A phenylalanine, the only aromatic residue of the site, sat among the leucines, valines and alanines of this YgjP-like metallopeptidase domain-containing protein from the Parcubacteria group, with arginines and acidic residues nearby.

Target sequence: MHLGRRNRKQYLRVRENARALIRARIEHFNAVYGFRVGKVFIKNHKSHWGSCSEKGNLNFNYKLVFLPAEIADYIIVHELCHLAEFNHSSRFWSLVERATPHHKTFRKQLRLIEQKR

Starting 81-residue minibinder: QEEEEEDAAAAIPELNYQIAYALVRLKFYKVEEAEVSEEIEQVGDGSEDREELLRLRKYYRRQRKATEKELAALKAKKAAA

Here is the predicted structure of the unmutated complex.
Amino acid sequence: MHLGRRNRKQYLRVRENARALIRARIEHFNAVYGFRVGKVFIKNHKSHWGSCSEKGNLNFNYKLVFLPAEIADYIIVHELCHLAEFNHSSRFWSLVERATPHHKTFRKQLRLIEQKR
Amino acid sequence: QEEEEEDAAAAIPELNYQIAYALVRLKFYKVEEAEVSEEIEQVGDGSEDREELLRLRKYYRRQRKATEKELAALKAKKAAA
Repeated sequence: MHLGRRNRKQYLRVRENARALIRARIEHFNAVYGFRVGKVFIKNHKSHWGSCSEKGNLNFNYKLVFLPAEIADYIIVHELCHLAEFNHSSRFWSLVERATPHHKTFRKQLRLIEQKR
Repeated sequence: QEEEEEDAAAAIPELNYQIAYALVRLKFYKVEEAEVSEEIEQVGDGSEDREELLRLRKYYRRQRKATEKELAALKAKKAAA
């Protein structure tokens, strides 16, 4: 299971490095889309890898940087695409596919990870 | 942007990103391994916490070594490009 106090220490240690990596990767992918990106927050939540607020702020769990890079990329692209499409419509998935063609594989892997707790 | 589909294999900018990604993980595992080593010295023999700390150090050491190997391979791939 998780190490409660150690988990918080780990979050604080890696948070700024994770923010820098994710911001650089957002800029990389956003060259495809040109969306207006708000603030990027690094969180220590247990239930979500990322989210997008109505104001255009993106949130990511710090543990994202310990995932395989291509899965982390999928999560980043997923939240980035919510800036244009709030719902998981066919248009949303078409946007995701532009940057991550193998997103269906990564989506399945991520769903399994989330179901395991 | 939206132009180019490219054929290919990893480009130098993508290799640079993968190296940076590995470096973040490597720094993390090094720090955690060192801290757990210090905690092991502080808890004394026979403590239940010592056994758990020994398992954690083994885990972080293994992750550090794997990440060092990954990083070396990425750097070699970049040098060959």

All structures and outcomes here were computed, and none was measured in a laboratory. The binder met the site mainly with its first helix. Each variant carried two binder mutations and was compared with the parent, the best design up to then.

## Variant 1

The pair p.Phe28Ile and p.Glu35Asp was predicted to weaken binding. Binder Phe28 had rested against target Gln10 and Phe66; isoleucine kept Phe66 but exchanged Gln10 for Val14, and binder Tyr60 lost its hydrogen bond to Gln10. Asp35 preserved the salt bridges to target Lys9 and Arg13, so suspicion fell on the missing ring.

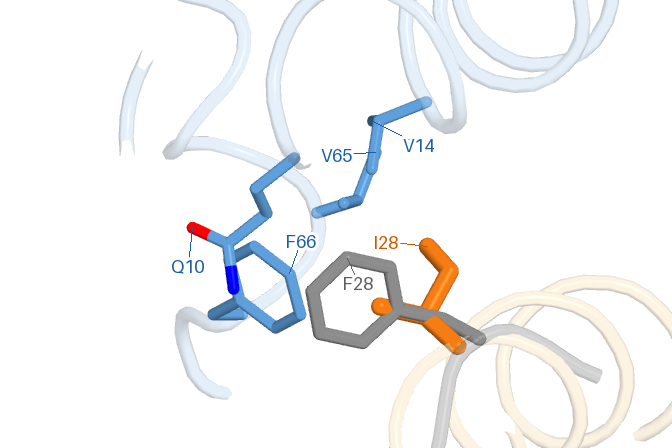
Position 28 with p.Phe28Ile near target Gln10, Val14, Val65 and Phe66, with the old side chain gray, the new one orange and target residues blue. Here and below, any dashes link polar atoms that lie close in one sampled model; only those that persist from model to model count as bonds in the text.

## Variant 2

With p.Arg25Leu and p.Glu32Phe, predicted binding weakened sharply. Binder Arg25 had lain against target Val65 and Phe66, while Glu32 had touched target Gln10 and paired with Arg13. The variant could not be placed reliably, so either lost charge might have mattered.

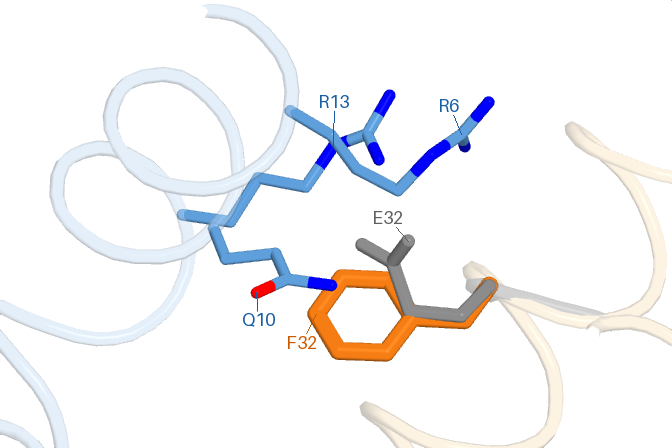
The p.Glu32Phe mutation, laid onto the parent's pose, near target Arg6, Gln10 and Arg13.

## Variant 3

Introducing p.Glu2Arg and p.Tyr21Phe was predicted to weaken binding. Binder Tyr21 had hydrogen-bonded to the backbone of target Leu64, Val65 and Leu67. Phenylalanine, lacking the hydroxyl, lost those bonds. Wider nonpolar contact and new hydrogen bonds from binder Tyr17 and Arg25 apparently did not compensate. Position 2 had no lasting target contact.

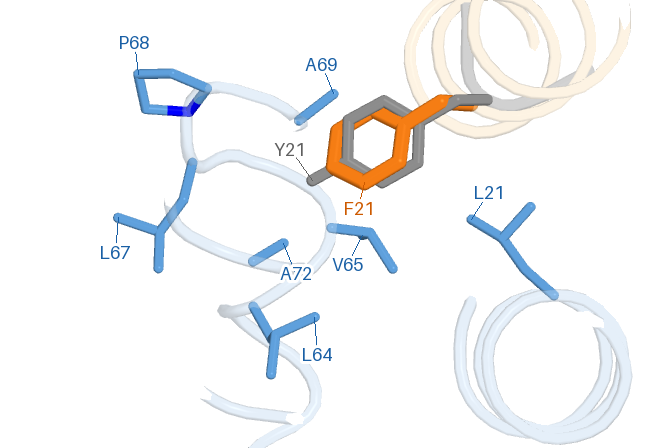
The p.Tyr21Phe mutation among target Leu21, Leu64, Val65, Leu67, Ala69 and Ala72.

## Variant 4

Pairing p.Tyr21Phe with p.Leu54Lys also weakened predicted binding. The ring touched target Val65, Ala69 and Ala72 but again lost the backbone bonds, while position 54 in the second helix stayed clear of the target. Two similar results with different partners implicated the hydroxyl.

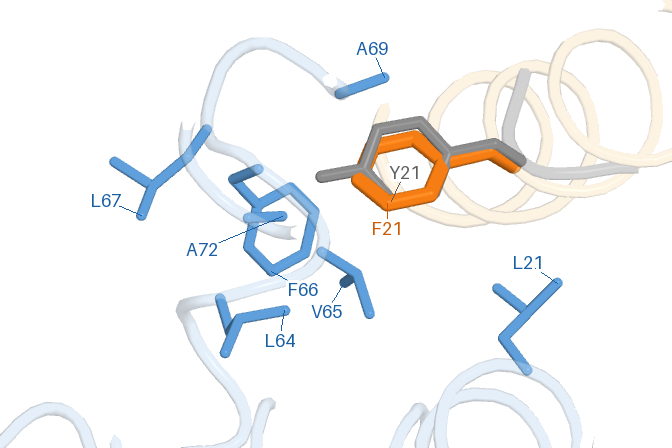
The p.Tyr21Phe mutation beside target Leu64, Val65, Leu67, Ala69 and Ala72.

## Variant 5

Together, p.Gln18Arg and p.Leu23Lys were predicted to strengthen binding, and this variant became the parent. Binder Arg18 reached target Ala69, where glutamine had made no stable contact. Position 23 did not engage the target with either side chain. The longer reach may have helped, but the two contributions could not be separated.

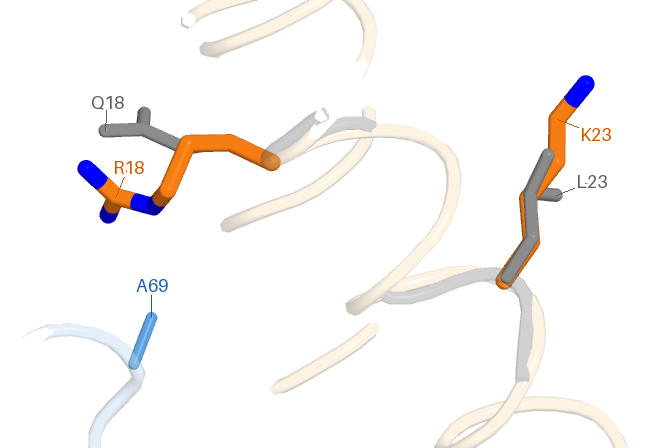
The p.Gln18Arg and p.Leu23Lys mutations, shown with target Ala69.

## Variant 6

The combination of p.Glu14Leu and p.Arg25Ile was predicted to weaken binding greatly. It removed binder Glu14's salt bridge to target Arg25 and shortened the binder side chain that had covered target Val65 and Phe66. No dependable pose emerged, as in the earlier variant with a branched hydrophobe at binder position 25.

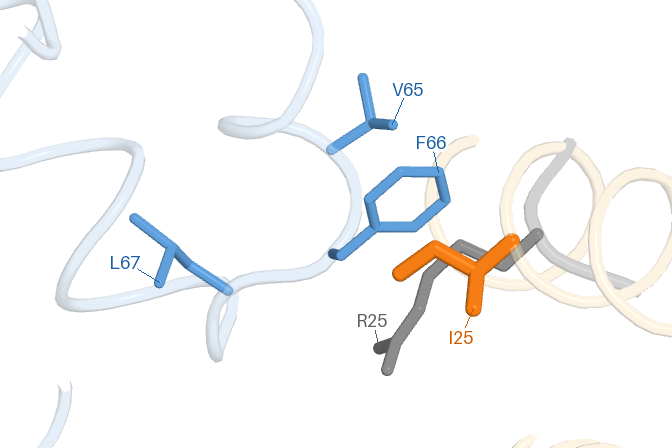
The p.Arg25Ile mutation near target Val65, Phe66 and Leu67.

## Variant 7

For p.Glu14Ala with p.Val36Ala, the prediction was much weaker binding. Neither alanine held a target contact. Binder Val36 had only grazed target Arg6, so the likelier cause was losing Glu14's salt bridge to target Arg25, even though that glutamate had also sat near the like charge of target Asp73.

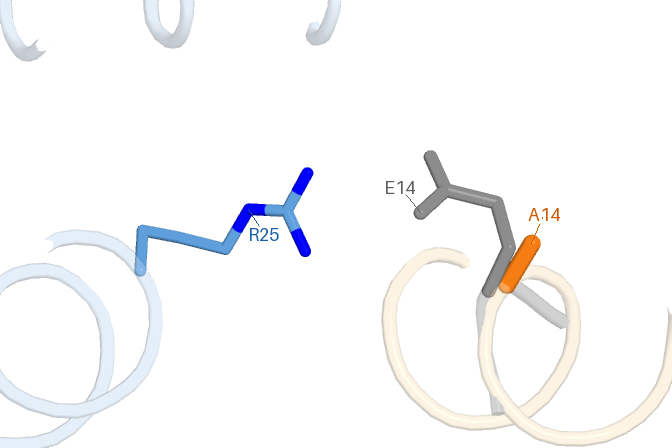
The p.Glu14Ala mutation opposite target Arg25.

## Variant 8

Predicted binding strengthened with p.Tyr21Arg and p.Lys30Gln, and both were carried forward in the new parent. Binder Arg21 kept the hydrogen bonds to the target backbone at Leu64, Val65 and Leu67, still touched Val65 and Ala69, and traded Ala72 for Leu21. Its guanidinium group plausibly suited backbone carbonyls exposed at a helix end. Position 30 made no persistent contact, though an indirect contribution remained possible.

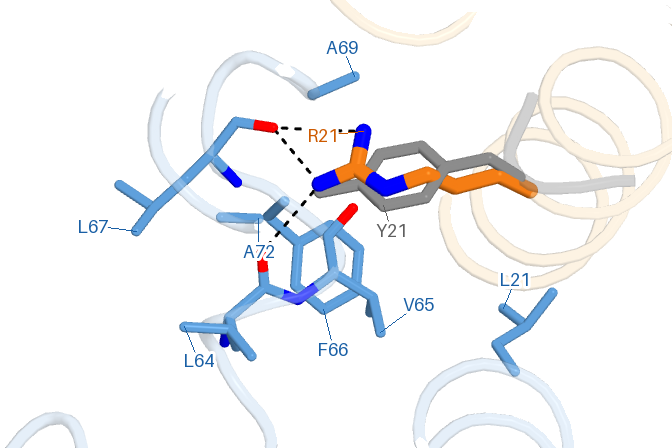
The p.Tyr21Arg mutation among target Leu21, Leu64, Val65, Leu67, Ala69 and Ala72.

## Variant 9

Combining p.Tyr17Asp and p.Arg21Leu weakened predicted binding severely. Binder Asp17 gained a salt bridge to target Arg25 but gave up the tyrosine's contact with target Leu21. Leucine at binder position 21 lost target Ala69 and all its backbone bonds. Binder Arg25 found the backbone of target Leu67 but no longer lay against Val65. The new polar contacts seemed a poor exchange.

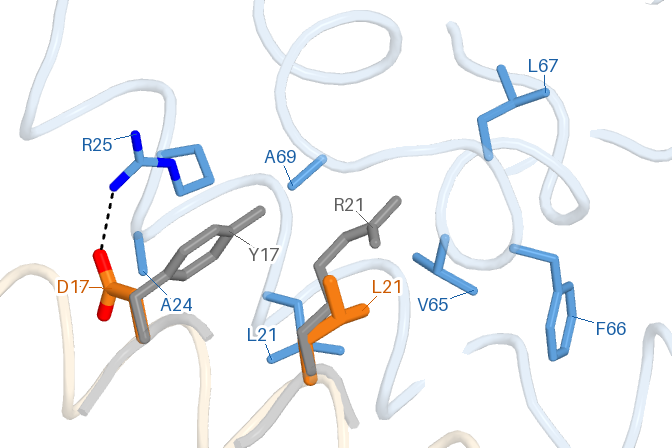
The p.Arg21Leu and p.Tyr17Asp mutations near target Leu21, Arg25, Val65, Leu67 and Ala69.

## Variant 10

A large weakening of binding was predicted for p.Tyr17Leu with p.Glu35Met. Binder Tyr17 had spanned target Leu21 and Arg25, and Glu35 had formed a salt bridge with target Arg13. The variant's placement was too uncertain to show whether the ring or the charge mattered more.

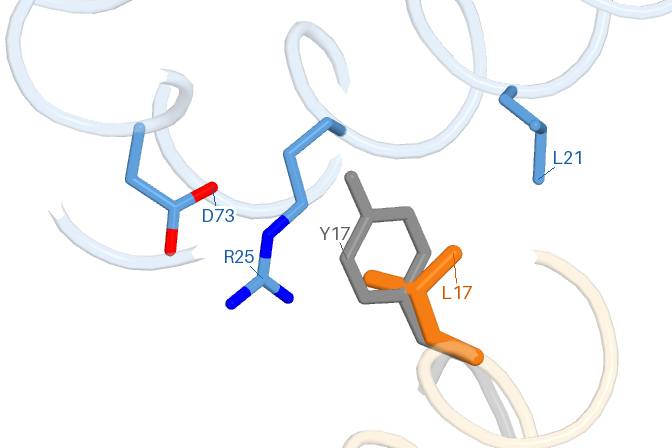
The p.Tyr17Leu mutation, laid onto the parent's pose, near target Leu21, Arg25 and Asp73.

## Variant 11

The mutations p.Glu5Pro and p.Ala66Glu left predicted binding essentially unchanged, and the parent was kept. Neither binder position, one in each helix, engaged the target before or after. Proline can disrupt a helix, but was probably tolerated so near the start.

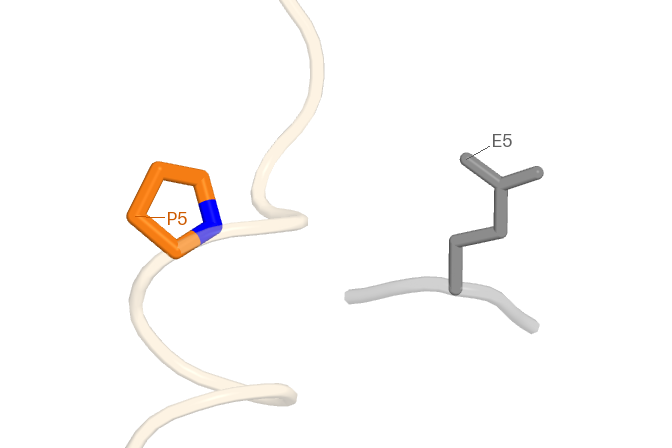
The p.Glu5Pro mutation, with the old binder laid onto the new pose and no target residue close enough to draw.

## Variant 12

Little change in binding was predicted for p.Val31Thr with p.Lys58Arg, and neither was retained. Threonine, similar in shape to valine, leaned on target Arg13 just as valine had. Binder position 58 stayed positive and off the interface.

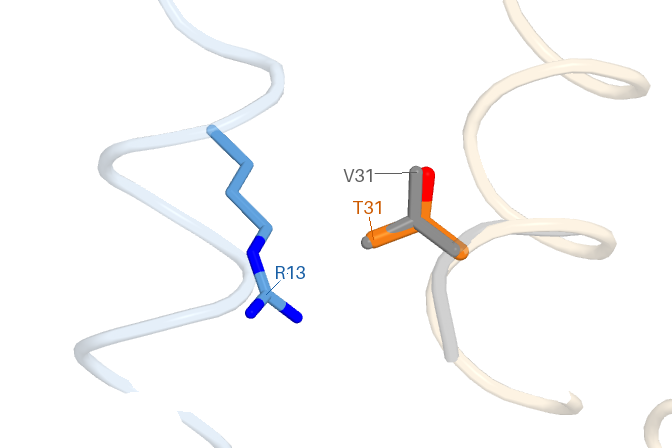
The p.Val31Thr mutation beside target Arg13.

## Variant 13

With p.Glu52Asp and p.Lys69Ala, predicted binding stayed about level, so the parent remained. Both positions lay in the binder's second helix, with no sustained target contact to lose and none gained.

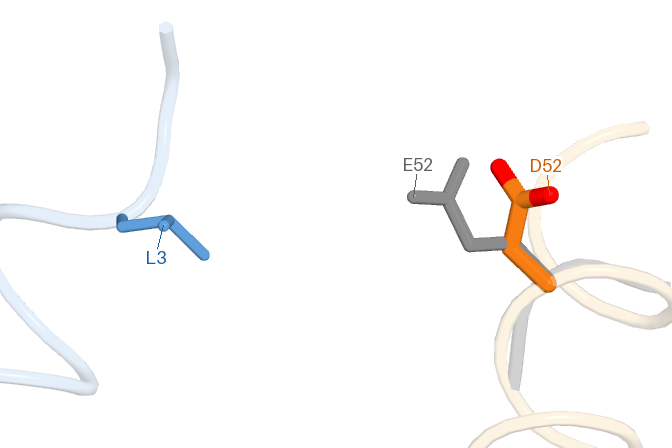
The p.Glu52Asp mutation, shown with target Leu3.

## Variant 14

Making p.Ala20Asn and p.Phe28Ala was predicted to weaken binding. Binder Asn20 only brushed target Leu21, as alanine had. Ala28 kept target Phe66 but swapped Gln10 for Tyr62, and the binder shifted. Its Val31 moved from target Arg13 to Gln10 and Tyr11, and hydrogen bonds broke from Arg21 to target Val65 and from Glu32 to target Gln10. The large ring may have held the helix in register.

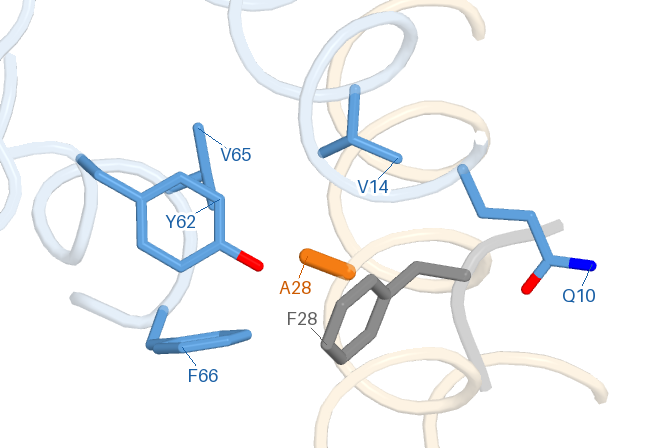
The p.Phe28Ala mutation among target Gln10, Val14, Tyr62, Val65 and Phe66.

## Variant 15

Adding p.Ala11Glu and the reversion p.Arg18Gln made little difference to predicted binding, and neither was kept. Binder position 11 made no regular contact. In this parent, Arg18 had touched target Ala69 and formed a salt bridge with Glu70, but sat near the like charge of target Arg25. Glutamine only skimmed target Arg25 and Ala69. Lost attraction and relieved repulsion may have cancelled, which cautioned against crediting Arg18 alone for the earlier gain.

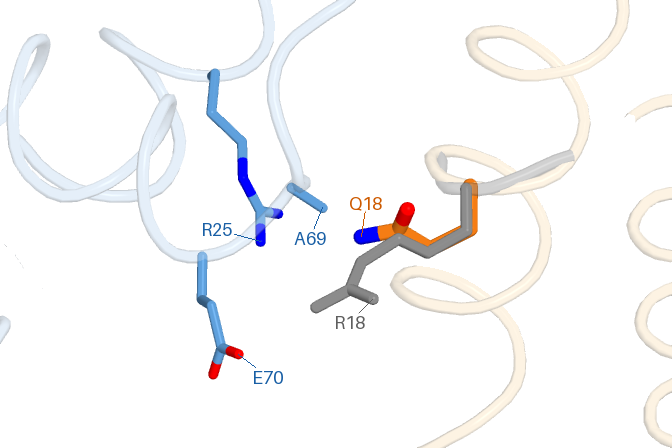
The p.Arg18Gln mutation near target Arg25, Ala69 and Glu70.

## Variant 16

The pairing of p.Arg21Phe and p.Val31Asp was predicted to weaken binding substantially. Binder Phe21 kept the nonpolar contacts and added target Ala72, but again made no backbone bonds. Binder Val24 slid from target Leu21 to Val65. Asp31 touched target Arg13 without forming a salt bridge, and aspartate's low helix propensity may have added to the cost.

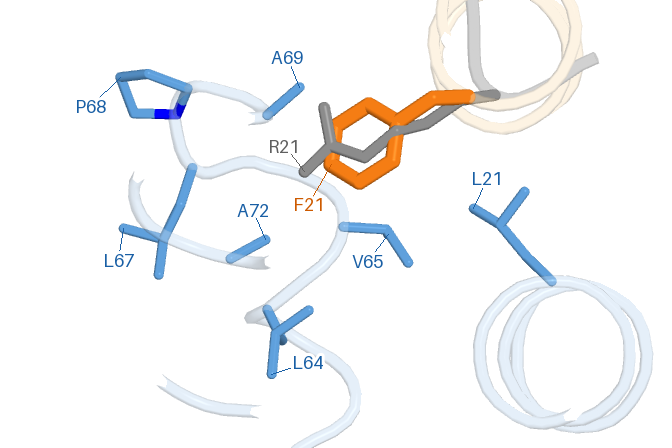
The p.Arg21Phe mutation among target Leu21, Leu64, Val65, Leu67, Ala69 and Ala72.

## The final design

Variant 8 was the best overall, carrying p.Gln18Arg, p.Tyr21Arg, p.Leu23Lys and p.Lys30Gln. Its interface was modelled with confidence, and it was predicted to bind more strongly than the starting design.

Final sequence: QEEEEEDAAAAIPELNYRIARAKVRLKFYQVEEAEVSEEIEQVGDGSEDREELLRLRKYYRRQRKATEKELAALKAKKAAA

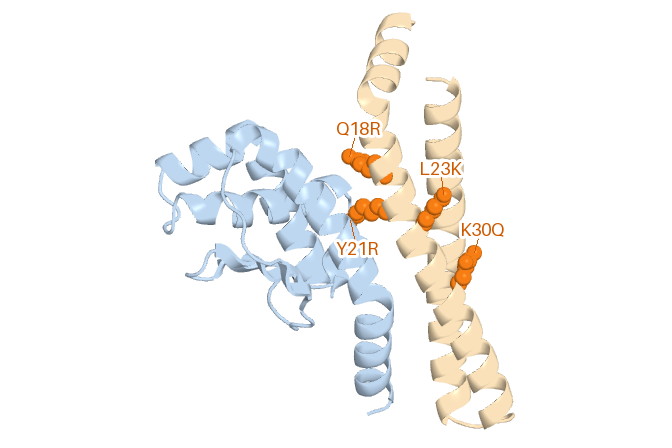
The whole final complex, with the target pale blue, the binder pale orange and side chains that differ from the start as orange spheres.

## What the target wanted

The predictions favored a long hydrogen-bond donor at binder position 21, arginine or tyrosine, reaching the backbone of target Leu64, Val65 and Leu67. Every variant with phenylalanine or leucine there fared worse. They also favored binder Arg25 and Phe28 against target Phe66, Tyr17 across target Leu21 and Arg25, and Glu14 paired with target Arg25.

Further along, the preferred designs kept acidic residues at binder positions 32 and 35 facing target Arg13, with valine or threonine at 31. Binder Val24, Tyr29, Glu39, Leu56 and Tyr60 also made contacts but were never varied, and Arg18 appeared dispensable.

Although mutations always came in pairs, the predictions argued against replacing the binder's charged or hydrogen-bonding interface residues with purely nonpolar ones, and against shrinking its rings at positions 17 and 28.